# Changing a nanobody's contacts with NirD

The target was NirD, the small subunit of bacterial nitrite reductase.

Target sequence: MADFMKVARTSDIPPGSGKTFEVGDKPIAVFNCDGTFYAIDDTCPHQGGPLGEGEVVGTVVTCPWHEWSYDVRSGVNTDDPTCKVSAYPVKVEGGDVLVAV

Starting nanobody, numbered sequentially along the chain: QLQLQESGPGLVKPSETLSLTCTVSGGSVSTWRYNWGWIRQPPGKGLEWIGHILLLEITSYNPSLENRVTISVDTSKNQFSLKLSSVTAADTAVYYCARAPYGKPPRNLDNFDYRGQGTLVTVSS

In silico complex, binder last:
């Protein structure tokens, strides 16, 4: 059973952006898509680029290194459904963003 | 204190495989916080990025070498290694193992924060 851990305030992640956090001793990208928060593994499986530093359009993040793109809700690559990163539950309580990994 | 130490043969015959090991002490090769890489300097030339490994298995290689390069990790010995196949005299160089922080592109050589002393490998009949 995974526990929710506070990773940020909602204000730490502007709408339309993501940020990399250490959660449970691994890097997790957390995104704010118009007030709804999503969390996926930060490390792009292609060559290790940090997805939390990627450009976000809607619910799609593009890795800043080689422009592979992922749906932040599911972790699935937008061009290759066999390529994915893990997605994690997120909840917001009292302005705190919590992630369970 | 963190130390990176290269080991392996200093002489390799043409067409054979160059094999080097980097022993990491004062830190863990298993950590997500760092990429572990190899760079080389041919005689009279600048440094050349060979490749790196992250999370024990995510690799990135210089496109000019990628058909011949394998980087791997042995967590039980806290080591990572380089294999470069089908070598020629052009592969003669000082080889360095190196570490770079997570999230910084290791192909930018300025991002390596630690480097071994280097080991000369000569490719010769």
């Amino acid at each position: 059973m995974a526990d929710f851990m506070k990773v940020a305030r909602t204000s730490d992640i502007p709408p339309g952006s993501g940020k990399t956090f250490e959660v449970g001793d691994k890097p997790i990208a957390v995104f704010n898509c118009d007030g709804t928060f999503y969390a996926i593994d930060d490390t792009c499986p292609h060559q290790g680029g940090p997805l939390g530093e990627g450009e976000v359009v809607g619910t799609v993040v593009t890795c800043p290194w080689h422009e592979w793109s992922y749906d932040v809700r599911s972790g699935v690559n937008t061009d290759d459904p066999t390529c994915k990163v893990s997605a994690y539950p997120v909840k917001v309580e009292g302005g705190d963003v919590l992630v369970a990994v | 204190q963190l130390q990176l130490q290269e080991s392996g043969p200093g002489l390799v015959k043409p067409s054979e495989t160059l094999s080097l090991t980097c022993t990491v002490s004062g830190g863990s090769v298993s950590t997500w916080r760092y990429n572990w890489g190899w760079i080389r300097q041919p005689p009279g030339k600048g440094l050349e990025w060979i490749g790196h490994i992250l999370l024990l298995e995510i690799t990135s290689y210089n496109p000019s070498l990628e058909n011949r390069v394998t980087i791997s990790v042995d967590t039980s010995k806290n080591q990572f290694s380089l294999k470069l196949s089908s070598v020629t005299a052009a592969d003669t160089a000082v080889y360095y193992c190196a570490r770079a922080p997570y999230g910084k592109p290791p192909r930018n050589l300025d991002n390596f924060d630690y480097r071994g002393q280097g080991t000369l490998v000569t490719v010769s009949s």

All structures and outcomes here were computed predictions, and none was checked by experiment.

## Variant 1: H52L and Y102M

H52L replaced the nanobody's CDR2 His52, which grazed NirD's Gln47. Y102M replaced its CDR3 Tyr102, which rested against NirD's Pro27, Thr43 and Pro50 and hydrogen-bonded to Asp42 and Thr43. The variant ranked far lower, so the starting nanobody remained the working design. No reliable binding arrangement emerged. Losing tyrosine's ring and hydroxyl was a plausible cause, although either change could have contributed.

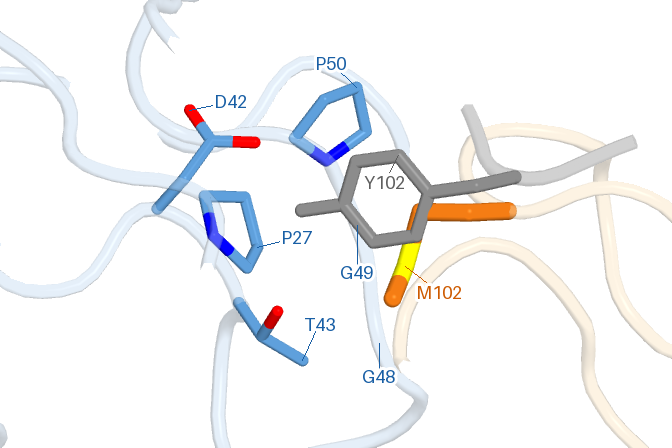
Y102M beside NirD's Pro27, Asp42, Thr43 and Pro50, with the old side chain gray, the new one orange and target residues blue. Only one of the repeated predictions is pictured each time, with dashes for its possible hydrogen bonds; the description keeps to bonds found in a majority of the models.

## Variant 2: K104Y

In CDR3, K104Y replaced a lysine that only brushed NirD's Trp65. The ranking hardly moved, and the change was not kept. Tyr104 was equally peripheral. The nanobody's Arg107 gained a hydrogen bond to NirD's Gln47 while its Pro106 lost contact with target Trp65, perhaps an even trade.

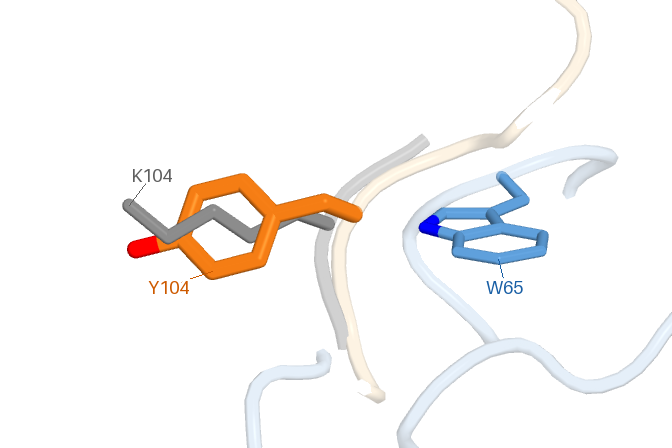
K104Y beside NirD's Trp65.

## Variant 3: L54Y

L54Y enlarged a CDR2 residue that lay against NirD's Gly48. It was predicted to destabilize the complex and was dropped. Tyr54 settled against target Thr43, which the nanobody's Leu55 stopped touching, suggesting that the bulky ring displaced its neighbor.

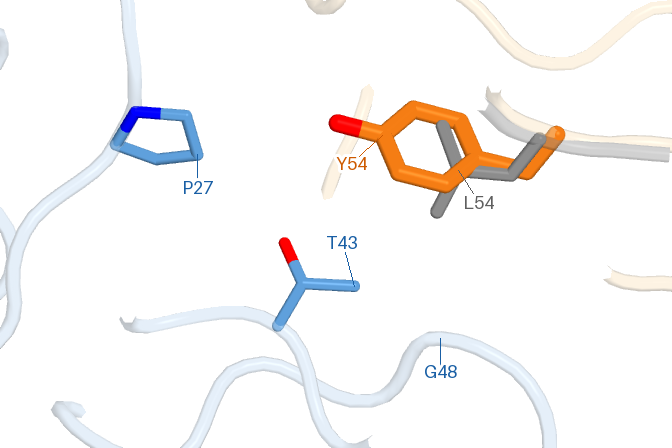
L54Y with NirD's Pro27, Thr43 and Gly48.

## Variant 4: L55I and P105R

L55I altered the CDR2 leucine touching NirD's Thr43, and P105R the CDR3 proline touching NirD's Trp65. The modelled interaction got stronger, and this became the working design. Both contacts survived, and Arg105 added hydrogen bonds to the target backbone at Pro64 and Trp65. Proline cannot donate such bonds, so they may have helped, but the pair shared the credit.

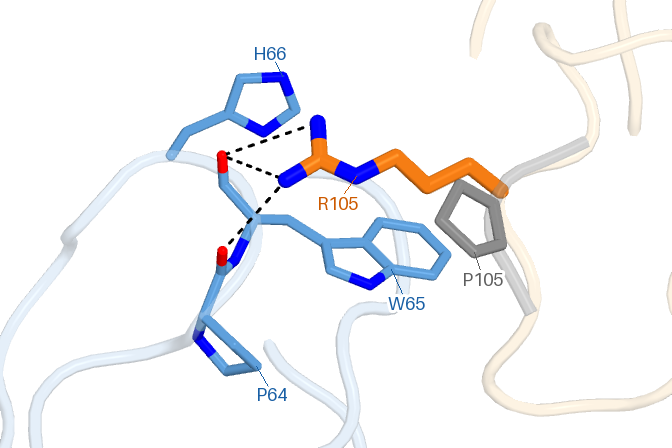
P105R with NirD's Pro64, Trp65 and His66.

## Variant 5: S60G

S60G removed a CDR2 side chain that both pressed against and hydrogen-bonded to NirD's Gln47. This variant ranked far higher and was carried forward. Gly60 scarcely reached Gln47, but the nanobody's His52 now hydrogen-bonded to that residue's backbone, and its Ile58 met target Pro45. Small, flexible glycine probably let CDR2 settle into a better fit.

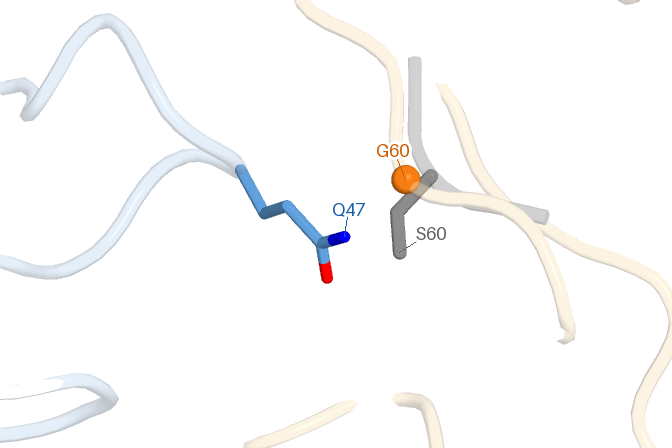
S60G beside NirD's Gln47.

## Variant 6: I55A

I55A shortened the CDR2 isoleucine resting on NirD's Thr43. It was predicted to be harmless but brought no gain, so Ile55 stayed. Ala55 had no consistent target contact, implying that packing at this position contributed little.

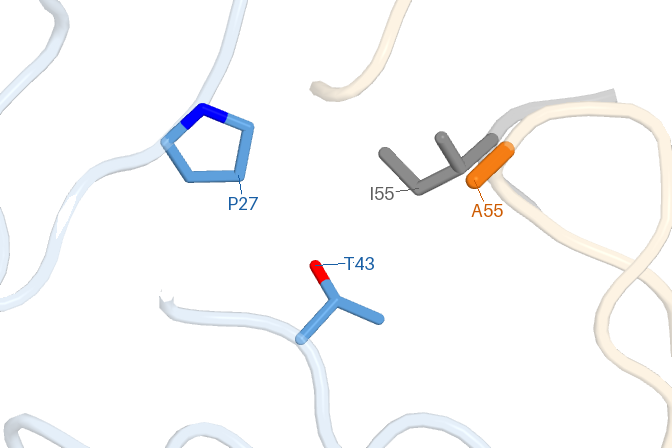
I55A with NirD's Pro27 and Thr43.

## Variant 7: Y102V and G103N

Y102V replaced the tyrosine bonded to NirD's Asp42 and Thr43, while G103N replaced the adjacent glycine, which skimmed target Pro50, Glu53 and Trp65. The pair was predicted to be very harmful and was discarded. The nanobody could no longer be placed with confidence. Valine lacks tyrosine's reach and hydroxyl, and asparagine may also have crowded the loop.

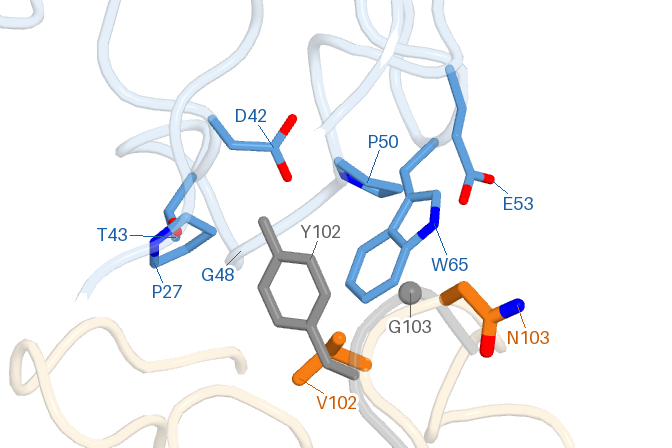
Y102V and G103N with NirD's Asp42, Thr43, Pro50, Glu53 and Trp65.

## Variant 8: G103A and P106V

Within CDR3, G103A added a methyl group to the glycine near NirD's Pro50, and P106V replaced a proline lying against NirD's Trp65. The modelled interaction got weaker, and neither change was kept. Ala103 took over Tyr102's contact with target Pro50, while Val106 found no lasting partner. Either a disturbed tyrosine or the loss of proline's packing and rigidity could have been responsible.

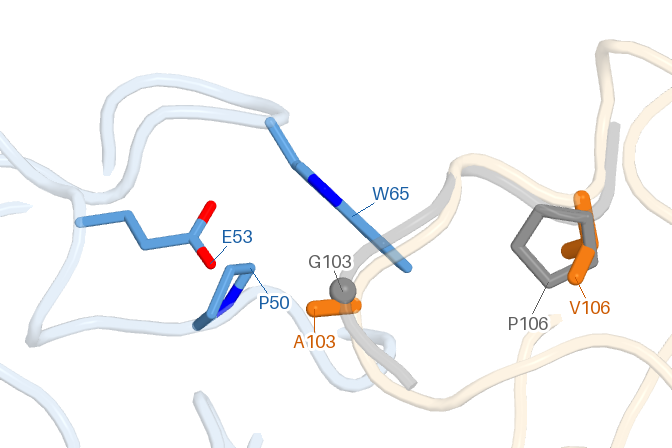
G103A and P106V with NirD's Pro50, Glu53 and Trp65.

## Variant 9: L54M and Y102H

L54M replaced a leucine that by now touched NirD's Thr43 and Gly48. Y102H put a smaller ring in place of the tyrosine spanning target Pro27, Asp42, Thr43 and Pro50. The variant ranked far below the working design and was set aside. Met54 touched target Gly48 and Trp65, His102 kept only the bond to target Asp42, and the nanobody's Ile58 left target Pro45. Histidine probably could not fill tyrosine's space, though methionine's effect was not isolated.

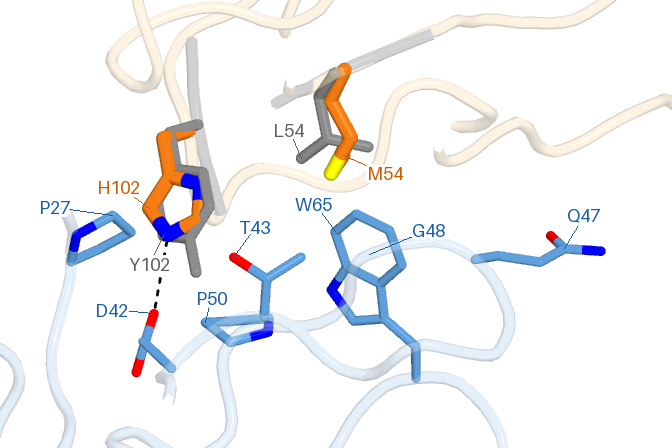
Y102H and L54M with NirD's Asp42, Thr43, Gly48 and Trp65.

## Variant 10: L54P and R105P

L54P replaced the same leucine at NirD's Thr43 and Gly48, and R105P reverted the arginine bonded to the backbone of target Pro64 and Trp65. Together they were predicted to destabilize the complex, leaving the working design unchanged. Pro54 made only glancing contacts, and Pro105 touched target Trp65 without hydrogen bonding. New contacts from the nanobody's His52 to target Trp65, and from its Tyr61 backbone to target Gln47, apparently did not compensate.

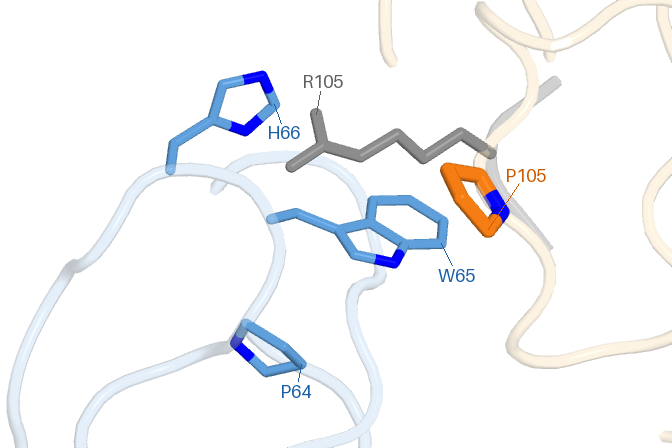
R105P with NirD's Pro64, Trp65 and His66.

## Variant 11: L54N and G103S

L54N made the residue against NirD's Thr43 and Gly48 polar, and G103S gave a small side chain to the glycine grazing target Pro50, Glu53 and Trp65. The pair was predicted to be helpful and entered the working design. Neither new residue touched NirD more than lightly, while the nanobody's Leu56 replaced its Ile55 and Ile58 against target Thr43. CDR2 may have shifted favorably, but the contacts did not clearly explain the gain.

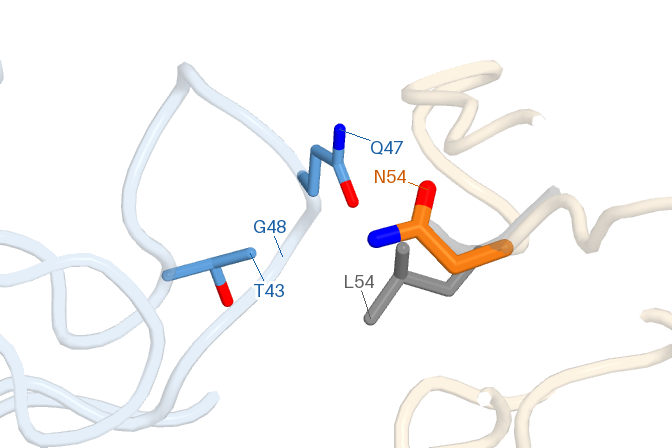
L54N with NirD's Thr43, Gln47 and Gly48.

## Variant 12: Y102D and R105G

Y102D substituted an acid for the tyrosine bonded to NirD's Asp42 and Thr43, and R105G removed the side chain reaching target Pro64 and Trp65. The modelled interaction became much weaker, and both were dropped. No dependable complex was predicted. Asp102 may have repelled target Asp42, and both changes removed packing surface.

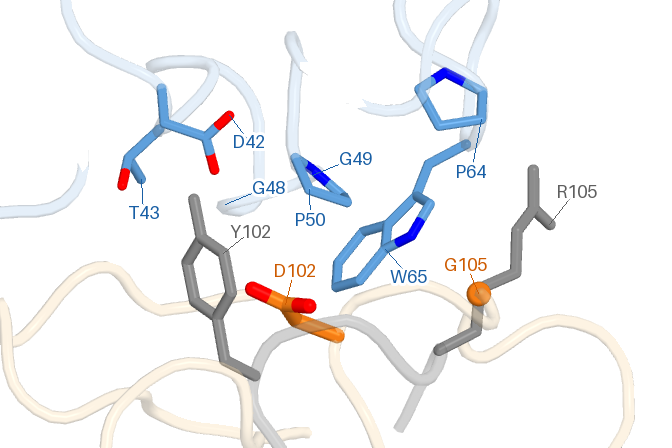
Y102D and R105G with NirD's Asp42, Thr43, Pro64 and Trp65.

## Variant 13: S103D and R105E

S103D and R105E put acids in place of the serine near NirD's Glu53 and the arginine bonded to target Pro64 and Trp65. The variant ranked about level with the working design, which was retained. Asp103 sat near the like charge of target Glu53. Glu105 still lay against target Trp65 and hydrogen-bonded to His66 beside it, possibly making up for the lost backbone bonds.

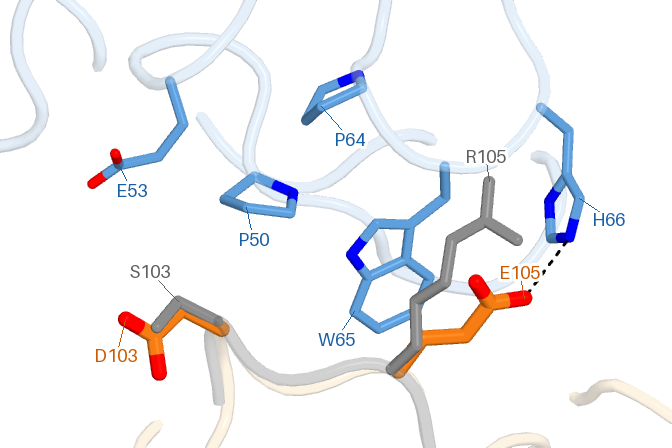
R105E and S103D with NirD's Glu53, Trp65 and His66.

## Variant 14: H52E and R105F

H52E and R105F each replaced a residue hydrogen-bonded to NirD's backbone, the histidine at Gln47 and the arginine at Pro64 and Trp65. The pair was predicted to destabilize the complex greatly and was rejected. Glu52 held no stable contact, and Phe105 merely brushed target Trp65. Losing polar anchors in both loops was the likely cost.

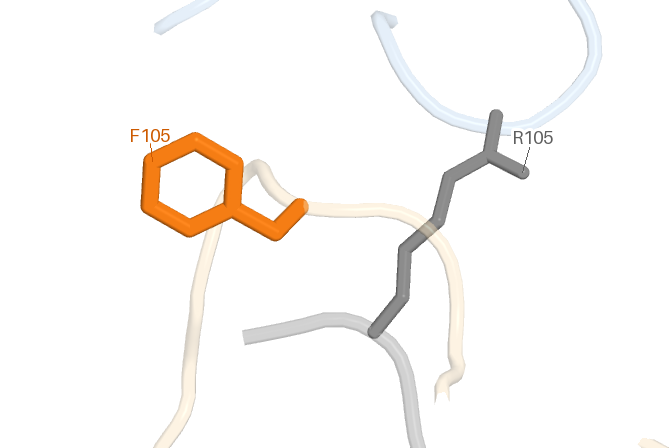
R105F, with the old nanobody overlaid on the new pose and no NirD residue close enough to draw.

## Variant 15: Y102Q

Y102Q alone replaced the tyrosine nestled among NirD's Pro27, Asp42, Thr43 and Pro50. It ranked far lower, so Tyr102 stayed. Gln102 made only faint contacts and none of the former hydrogen bonds. A flexible polar chain apparently could not substitute for a ring that both packed and positioned a hydroxyl.

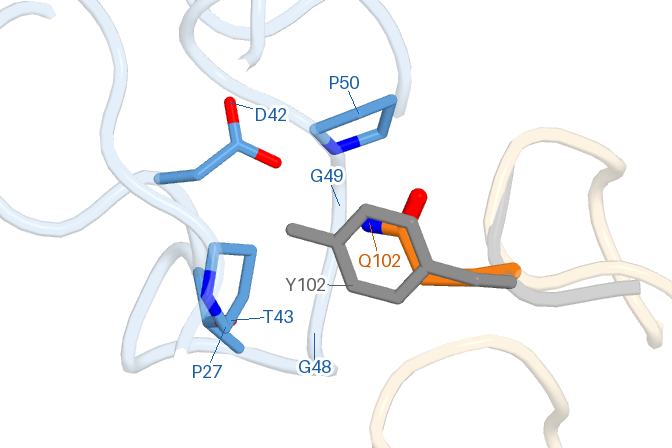
Y102Q with NirD's Pro27, Asp42, Thr43 and Pro50.

## Variant 16: S103D

S103D by itself replaced the serine lightly touching NirD's Pro50, Glu53 and Trp65. The modelled interaction was essentially unchanged, and serine was retained. Asp103 leaned on target Pro50, perhaps offsetting repulsion from nearby Glu53. This suggested that R105E in variant 13 had also been roughly neutral.

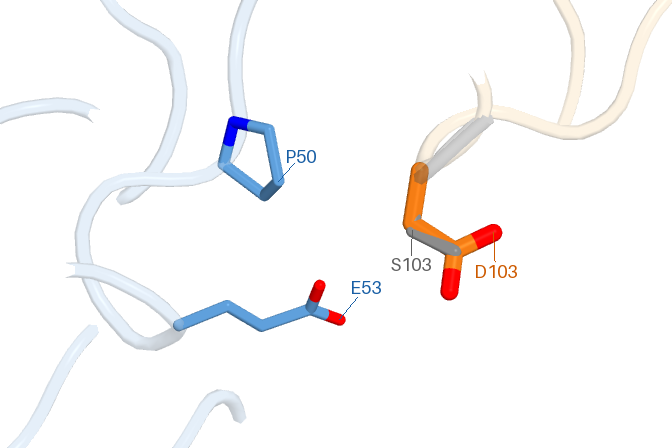
S103D with NirD's Pro50 and Glu53.

## The resulting design and what the predictions favored

Variant 11 was the best design. It carried L54N, L55I, S60G, G103S and P105R, ranked far above the start and had a confidently predicted interface.

Final sequence: QLQLQESGPGLVKPSETLSLTCTVSGGSVSTWRYNWGWIRQPPGKGLEWIGHINILEITGYNPSLENRVTISVDTSKNQFSLKLSSVTAADTAVYYCARAPYSKRPRNLDNFDYRGQGTLVTVSS

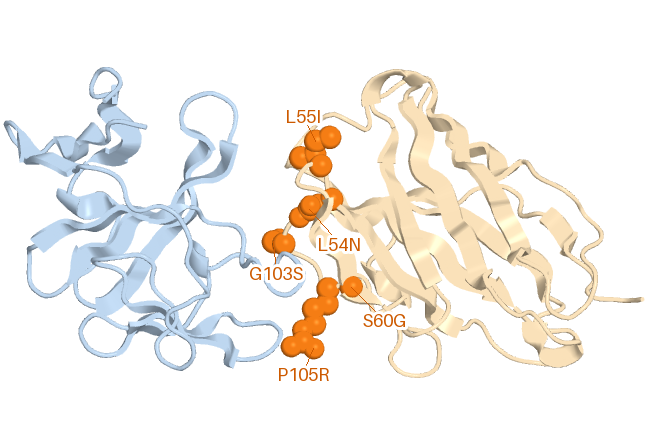
The final complex, with NirD pale blue, the nanobody pale orange and side chains that differ from the start as orange spheres.

Above all, the predictions favored tyrosine at nanobody position 102, with its ring against NirD's Pro27 and Pro50 and hydrogen bonds to Asp42 and Thr43. Every variant lacking it ranked far lower. Around target Trp65, they favored a long, hydrogen-bonding side chain of either charge at nanobody position 105, alongside Pro106.

In CDR2, they favored Gly60, with His52 bonding to target Gln47 and the hydrophobic Leu56 and Ile58 covering target Thr43, Pro45 and Gln47. In CDR1, Trp32 lay against target Glu22, Lys26 and Pro27, and Arg33 formed a salt bridge with Glu22, though neither was varied.

Nanobody positions 55, 103 and 104 tolerated the single changes tried. The predictions argued against replacing Tyr102 or putting a bulky ring at position 54 and, from paired changes only, against giving up His52, Pro106 or hydrogen bonding at position 105.